# Shaping a nanobody against a bacterial anti-sigma factor antagonist

The target, a bacterial anti-sigma factor antagonist: MLNGDSIMEEKQINFTEKDINEVTVMCIKDERLDSRISHLYKQEFVKMKDAGIHDVVVDLSDVDFIDSSGLGSLLLGRRLFTADEGDLRIVGAHEKVSKMFEIAKLDRVFEFFDDLDSAVESFNEADV

The starting nanobody: EVQLVESGGGLVQAGGSLRLSCVASGINIANKILAWYRQPPGNERDWVATIIEGFTIYADSVKGRFTVSRDNAKNTLYLQMNSLEPEDTATYYCWDAKNDIWGQGTLVTVSS

The predicted pose of the binder on its target:
Amino acid sequence: MLNGDSIMEEKQINFTEKDINEVTVMCIKDERLDSRISHLYKQEFVKMKDAGIHDVVVDLSDVDFIDSSGLGSLLLGRRLFTADEGDLRIVGAHEKVSKMFEIAKLDRVFEFFDDLDSAVESFNEADV
Amino acid sequence: EVQLVESGGGLVQAGGSLRLSCVASGINIANKILAWYRQPPGNERDWVATIIEGFTIYADSVKGRFTVSRDNAKNTLYLQMNSLEPEDTATYYCWDAKNDIWGQGTLVTVSS
């Protein structure tokens, strides 16, 4: 149920998480990754770093909109994981969301993949 | 009406420094996606740097030499350019991504 009388205090985020070959895959289910919830995703990335996670794929397939705050949350996650010699890689960004990355020149920062298997396998490219 | 006005350009010798300003009106620059671009004479406009919240991203050609910052109280975006090279000669523009608005530009000439 809801957290008592705190309904106005916090928006909840909706994501799923799974491990594939020691890569953590976060599937964001929120349609909008914006200032309402970006701080909650920042907190999740900090939790992942604190748990020793550093090879992360974020699946944006269900995300229809992203703004500067949402981009900022992904940038924070990537900074945290690259500090531990990992990365945050992107799969599933649709045309509108992908355009925001291009406009911000974040296509030079993040690695993008068409499918989940390719993104997961990219963390082992040095062996293959 | 959104307006961006660049200033601070001029003639400088190689190895020198300049600070460009981009004063915004009609928008609050806090937490916006803003960028610097430059257009060398006779060439296409090239991306220089982007600022998103507290993150800055630079073109490889300017990393370590250029720094972007913003002053929210003055509603101004800055580009600090150090160790200037003749290849940095260009008209510099600031750009607001959301409204797709460009300033009129400020010319930087770096002589050898």

The site is mostly helical. The target's Leu75, Leu76, Ile103, Ala104, Leu106 and Val109 offer hydrophobic surface, alongside Ser68 and the positively charged Lys42, Arg79, Lys105 and Arg108. The nanobody meets it with its three binding loops (CDR1, CDR2 and CDR3) and part of its framework. Residues are numbered sequentially along each chain, not by an antibody scheme.

All structures and outcomes here are computed predictions, and none comes from a binding measurement. In each round, a script makes one substitution in the parent, the best nanobody so far.

## 1. With isoleucine 52 to threonine, is predicted binding tightened or loosened?

Loosened greatly, by the look of it. The parent's Ile52, in CDR2, rests against the target's Ser68, Leu75 and Leu106. With threonine, no reliable complex emerges. A smaller, polar side chain probably covers the two leucines poorly, and the parent stays.

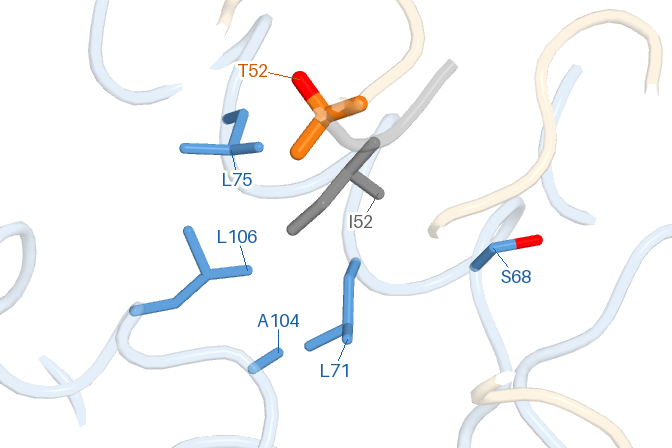
Isoleucine 52 to threonine near the target's Ser68, Leu75 and Leu106, with the old side chain gray, the new one orange and target residues blue. Here and below, any dashes link polar atoms that lie close in one sampled model; a bond that most other predictions lack is treated as absent in the text.

## 2. Should I expect isoleucine 33 to threonine to leave binding intact, or change it?

Expect a change, much for the worse. Ile33, in CDR1, touches the target's Ser68 and Ala104, whereas the variant cannot be placed with confidence. Threonine keeps isoleucine's branched shape but offers less nonpolar surface, which may matter here. Ile33 remains.

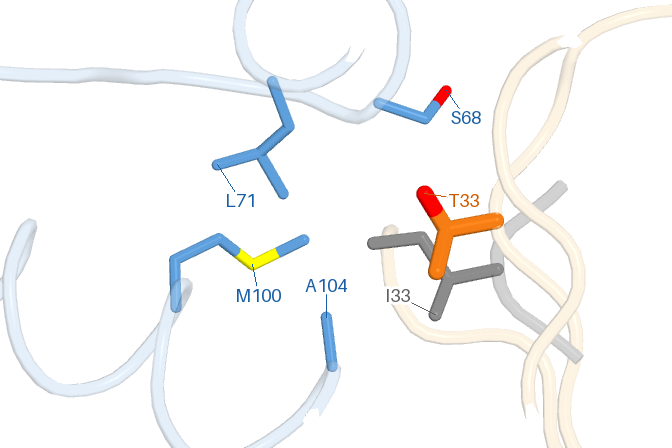
Isoleucine 33 to threonine, with the target's Ser68, Leu71, Met100 and Ala104.

## 3. Is phenylalanine 55 to tyrosine positive, negative or null for predicted affinity?

Strongly negative, most likely. The ring of Phe55, in CDR2, lies against the target's Leu75, Leu76 and Arg79. Tyrosine adds only a hydroxyl, yet the binding arrangement becomes uncertain. The spot may lack room or a partner for that group, and the substitution is dropped.

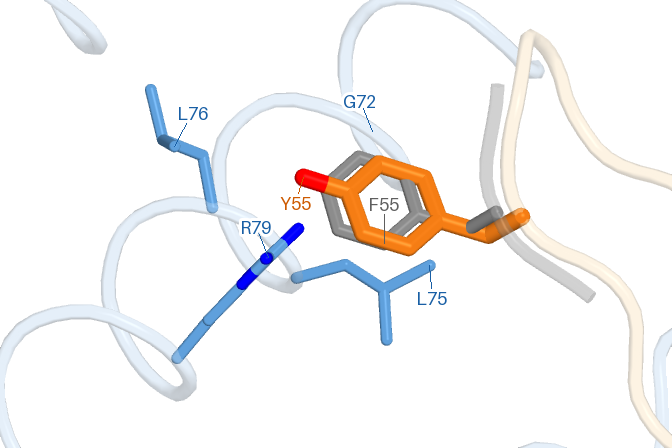
Phenylalanine 55 to tyrosine, with the target's Gly72, Leu75, Leu76 and Arg79.

## 4. Does alanine 97 to leucine tighten or loosen modelled binding?

It appears to tighten it. Ala97, in CDR3, only grazes the target's Ile103, while leucine reaches both Ile103 and Met100. That added hydrophobic contact seems to outweigh the nanobody's Ile33 and Thr50 losing their packing against the target's Ala104. This variant becomes the parent.

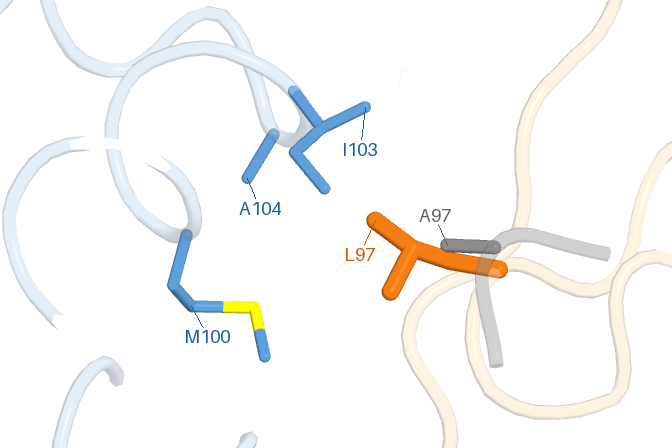
Alanine 97 to leucine, with the target's Met100, Ile103 and Ala104.

## 5. Should I expect lysine 32 to leucine to preserve binding, or alter it?

Alter it for the better, the prediction says. Neither side chain at this CDR1 position touches the target consistently, so the contacts do not explain the gain. Removing a positive charge near a basic site could help, but that is conjecture. Leu32 joins Leu97 in the parent.

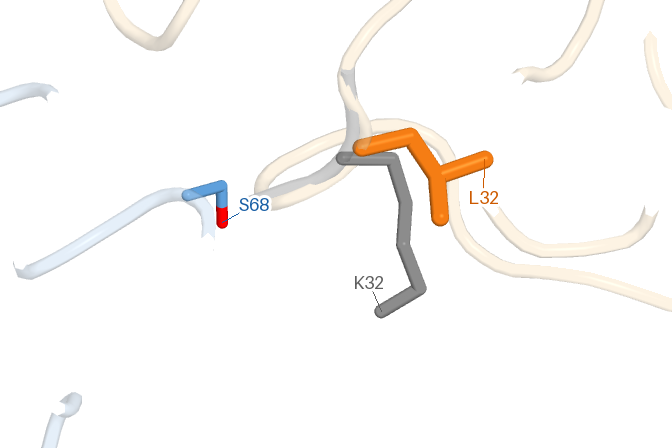
Lysine 32 to leucine, with the target's Ser68.

## 6. How does phenylalanine 55 to leucine rate for predicted affinity: positive, negative or null?

Very negative, most likely. The parent's Phe55 covers the target's Leu75, Leu76 and Arg79, and with leucine there is no dependable pose. Since tyrosine also fares badly, the position seems to need a broad, flat and wholly nonpolar side chain. Phe55 stays.

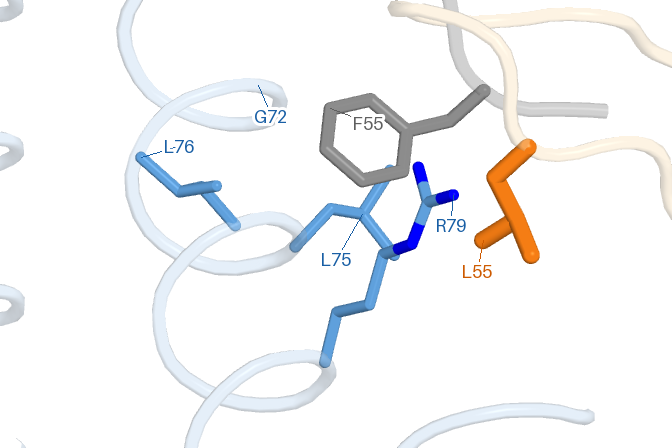
Phenylalanine 55 to leucine, with the target's Gly72, Leu75, Leu76 and Arg79.

## 7. With isoleucine 33 to threonine in the current parent, is predicted binding tightened or loosened?

Sharply loosened, by the look of it. This time there is a pose to inspect: Thr33 hydrogen-bonds to the target's Ser68, where isoleucine packs. The nanobody's Glu53 gains contact with the target's Gly72, but its Ile52 loses the target's Leu106. The new bond apparently cannot repay the lost packing, and the parent stands.

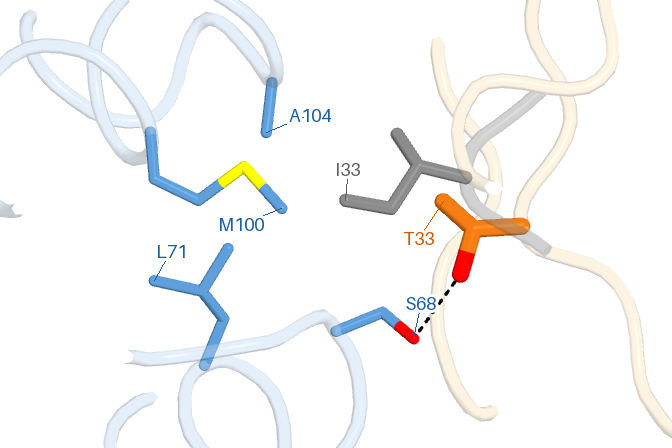
Isoleucine 33 to threonine, shown with the target's Ser68, Leu71, Met100 and Ala104.

## 8. Should I expect threonine 50 to leucine to leave binding intact, or change it?

Expect it to become far worse. Thr50, in CDR2, just brushes the target's Ala104 and Lys105, and leucine yields no trustworthy complex. Light contact need not mean spare room: the larger side chain may crowd this stretch of the target. Thr50 is kept.

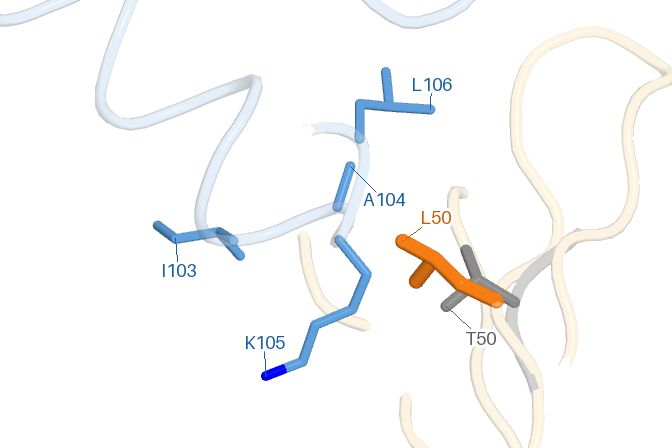
Threonine 50 to leucine, laid onto the parent's pose beside the target's Ile103, Ala104, Lys105 and Leu106.

## 9. Is isoleucine 33 to valine positive, negative or null for predicted affinity?

Negative, most likely. Valine touches the target's Ser68 just as isoleucine does, so the contacts show no clear cause. Being one carbon shorter, it may fill the space less well, though it costs less than the similarly sized, polar threonine. The parent is unchanged.

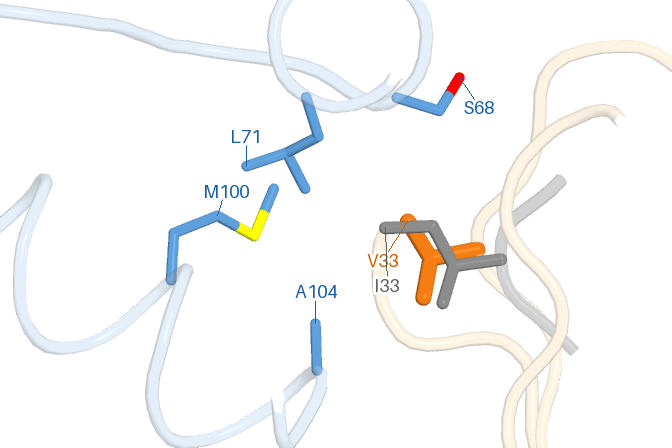
Isoleucine 33 to valine, with the target's Ser68, Leu71, Met100 and Ala104.

## 10. Does isoleucine 57 to aspartate tighten or loosen modelled binding?

It appears to loosen it severely. Ile57, in CDR2, sits on the target's Leu106 and Val109, and the aspartate variant finds no convincing placement. Although the target's Lys105 and Arg108 are nearby, burying a charge against hydrophobic residues is probably too costly. The substitution is discarded.

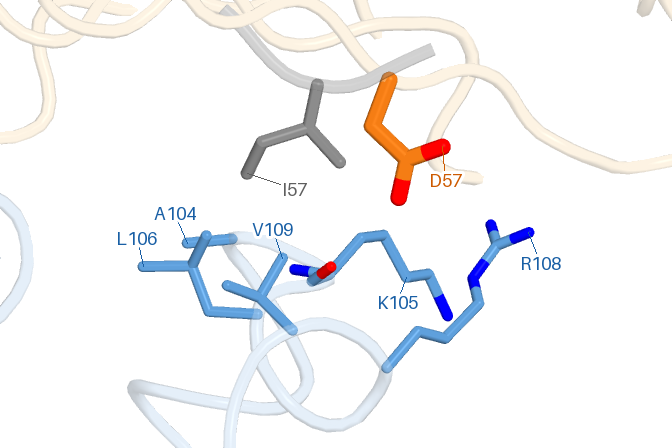
Isoleucine 57 to aspartate, with the target's Lys105, Leu106, Arg108 and Val109.

## 11. Should I expect leucine 97 to methionine to preserve binding, or alter it?

Expect it to stay about the same. In the current parent, Leu97 contacts the target's Met100, Ile103 and Ala104, and methionine reaches all three. This patch seems to accept either shape of sizeable hydrophobic side chain. With no clear gain, leucine is retained.

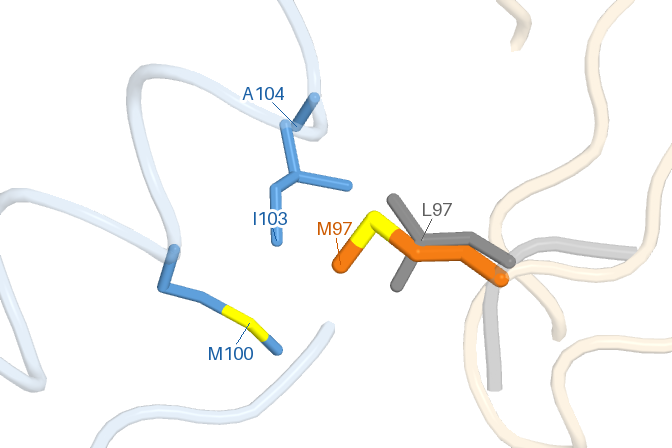
Leucine 97 to methionine, with the target's Met100, Ile103 and Ala104.

## 12. How does leucine 97 to alanine rate for predicted affinity: positive, negative or null?

Negative, most likely. Going back to alanine gives up the target's Met100 and Ala104 and leaves only a glancing touch on Ile103. This mirrors round 4 and supports the idea that hydrophobic reach is what counts here. Leu97 stays.

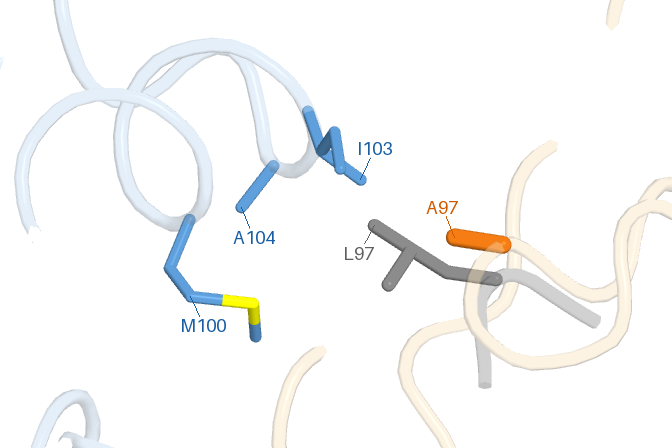
Leucine 97 to alanine, with the target's Met100, Ile103 and Ala104.

## 13. With isoleucine 52 to methionine, is predicted binding tightened or loosened?

Greatly loosened, by the look of it. The parent's Ile52 now nestles among the target's Ser68, Leu71, Leu75 and Leu106, and methionine leaves the complex unresolved. Together with the threonine result, this suggests that both nonpolar character and a compact, branched shape matter. The parent holds.

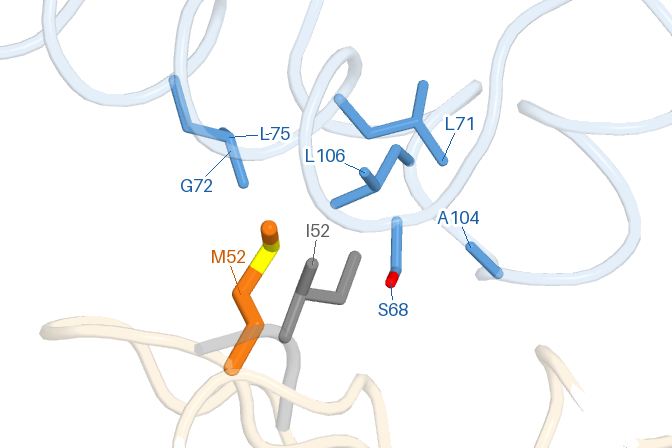
Isoleucine 52 to methionine, with the target's Ser68, Leu71, Leu75 and Leu106.

## 14. Should I expect isoleucine 33 to leucine to leave binding intact, or change it?

Expect a change for the worse. Leucine leans on the target's Ala104 instead of Ser68. The nanobody's Thr50 gains a hydrogen bond to the Ala104 backbone, but its Leu97 loses the target's Met100. Moving the branch point seems to disturb neighbouring packing even at equal size, so Ile33 remains.

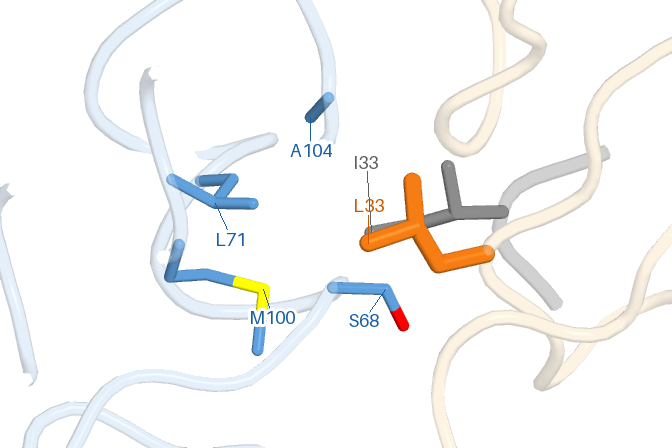
Isoleucine 33 to leucine, with the target's Ser68, Leu71, Met100 and Ala104.

## 15. Is alanine 59 to leucine positive, negative or null for predicted affinity?

Null, most likely. Neither residue at this position at the end of CDR2 makes lasting contact with the target, so the extra hydrophobic surface presumably has nothing to cover. The parent keeps Ala59.

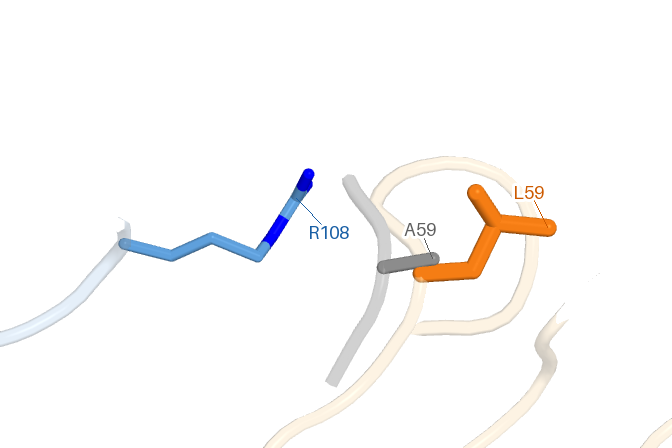
Alanine 59 to leucine, with the target's Arg108.

## 16. Does isoleucine 33 to proline tighten or loosen modelled binding?

It appears to loosen it greatly. Proline still touches the target's Ser68, but the nanobody's Leu97 loses the target's Met100. The milder leucine variant shares that loss, so proline's constrained backbone and missing amide hydrogen may add to the cost. Ile33 is kept.

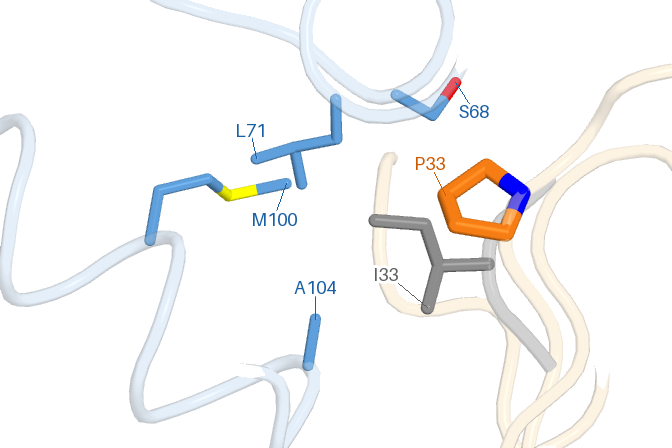
Isoleucine 33 to proline, with the target's Ser68, Leu71, Met100 and Ala104.

## 17. Should I expect isoleucine 57 to tryptophan to preserve binding, or alter it?

Alter it for the better, the prediction says. Tryptophan keeps isoleucine's contacts with the target's Leu106 and Val109, adds Leu75 and Lys105, and hydrogen-bonds to the backbone of Ala104 and Lys105. The nanobody's Ile52 loses the target's Leu106, but the broader coverage seems to more than compensate. This variant becomes the parent.

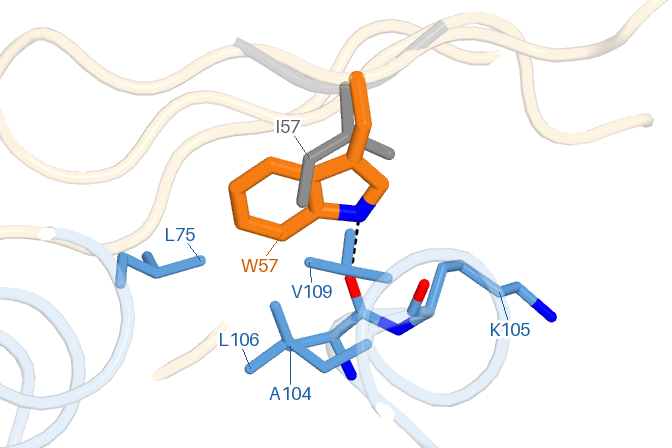
Isoleucine 57 to tryptophan, with the target's Leu75, Ala104, Lys105, Leu106 and Val109.

## What does this target want from a binder?

The best design carries lysine 32 to leucine, isoleucine 57 to tryptophan and alanine 97 to leucine. Its modelled interface is confident, and it is predicted to bind far better than the starting nanobody.

Its sequence: EVQLVESGGGLVQAGGSLRLSCVASGINIANLILAWYRQPPGNERDWVATIIEGFTWYADSVKGRFTVSRDNAKNTLYLQMNSLEPEDTATYYCWDLKNDIWGQGTLVTVSS

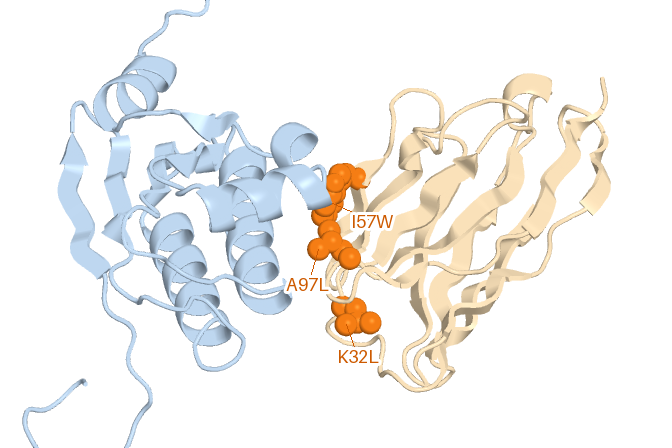
The final complex, with the target pale blue, the nanobody pale orange and the side chains that differ from the start as orange spheres.

The predictions favor a closely fitted hydrophobic core built around CDR2. They favor the nanobody's Ile52 against the target's Ser68, Leu71 and Leu75, its Phe55 against Leu75, Leu76 and Arg79, and its Ile33 against Ser68. Every replacement tried at these positions lowers predicted binding.

Larger side chains are favored at two other nanobody positions: tryptophan at 57, spanning the target's Leu75, Lys105, Leu106 and Val109, and leucine or methionine at 97, covering Met100, Ile103 and Ala104. Leucine is also preferred over lysine at 32, for reasons that remain unclear. Position 50 does better with small, polar threonine, which in the final model hydrogen-bonds to the target's Ala104 backbone.

Other contacts persist but are untested. The nanobody's Asn31 makes a backbone hydrogen bond with the target's Ser68, its Glu53 forms a salt bridge with Lys42, its Trp47 lies against Lys105 and Arg108, and its Trp95 rests on Ile103.

The predictions argue against added polar groups at nanobody positions 33, 52 and 55, a negative charge at 57, leucine's bulk at 50, proline at 33 and shrinking 97 to alanine. At 33, 52 and 55, they disfavor even swapping one hydrophobic side chain for a similar one.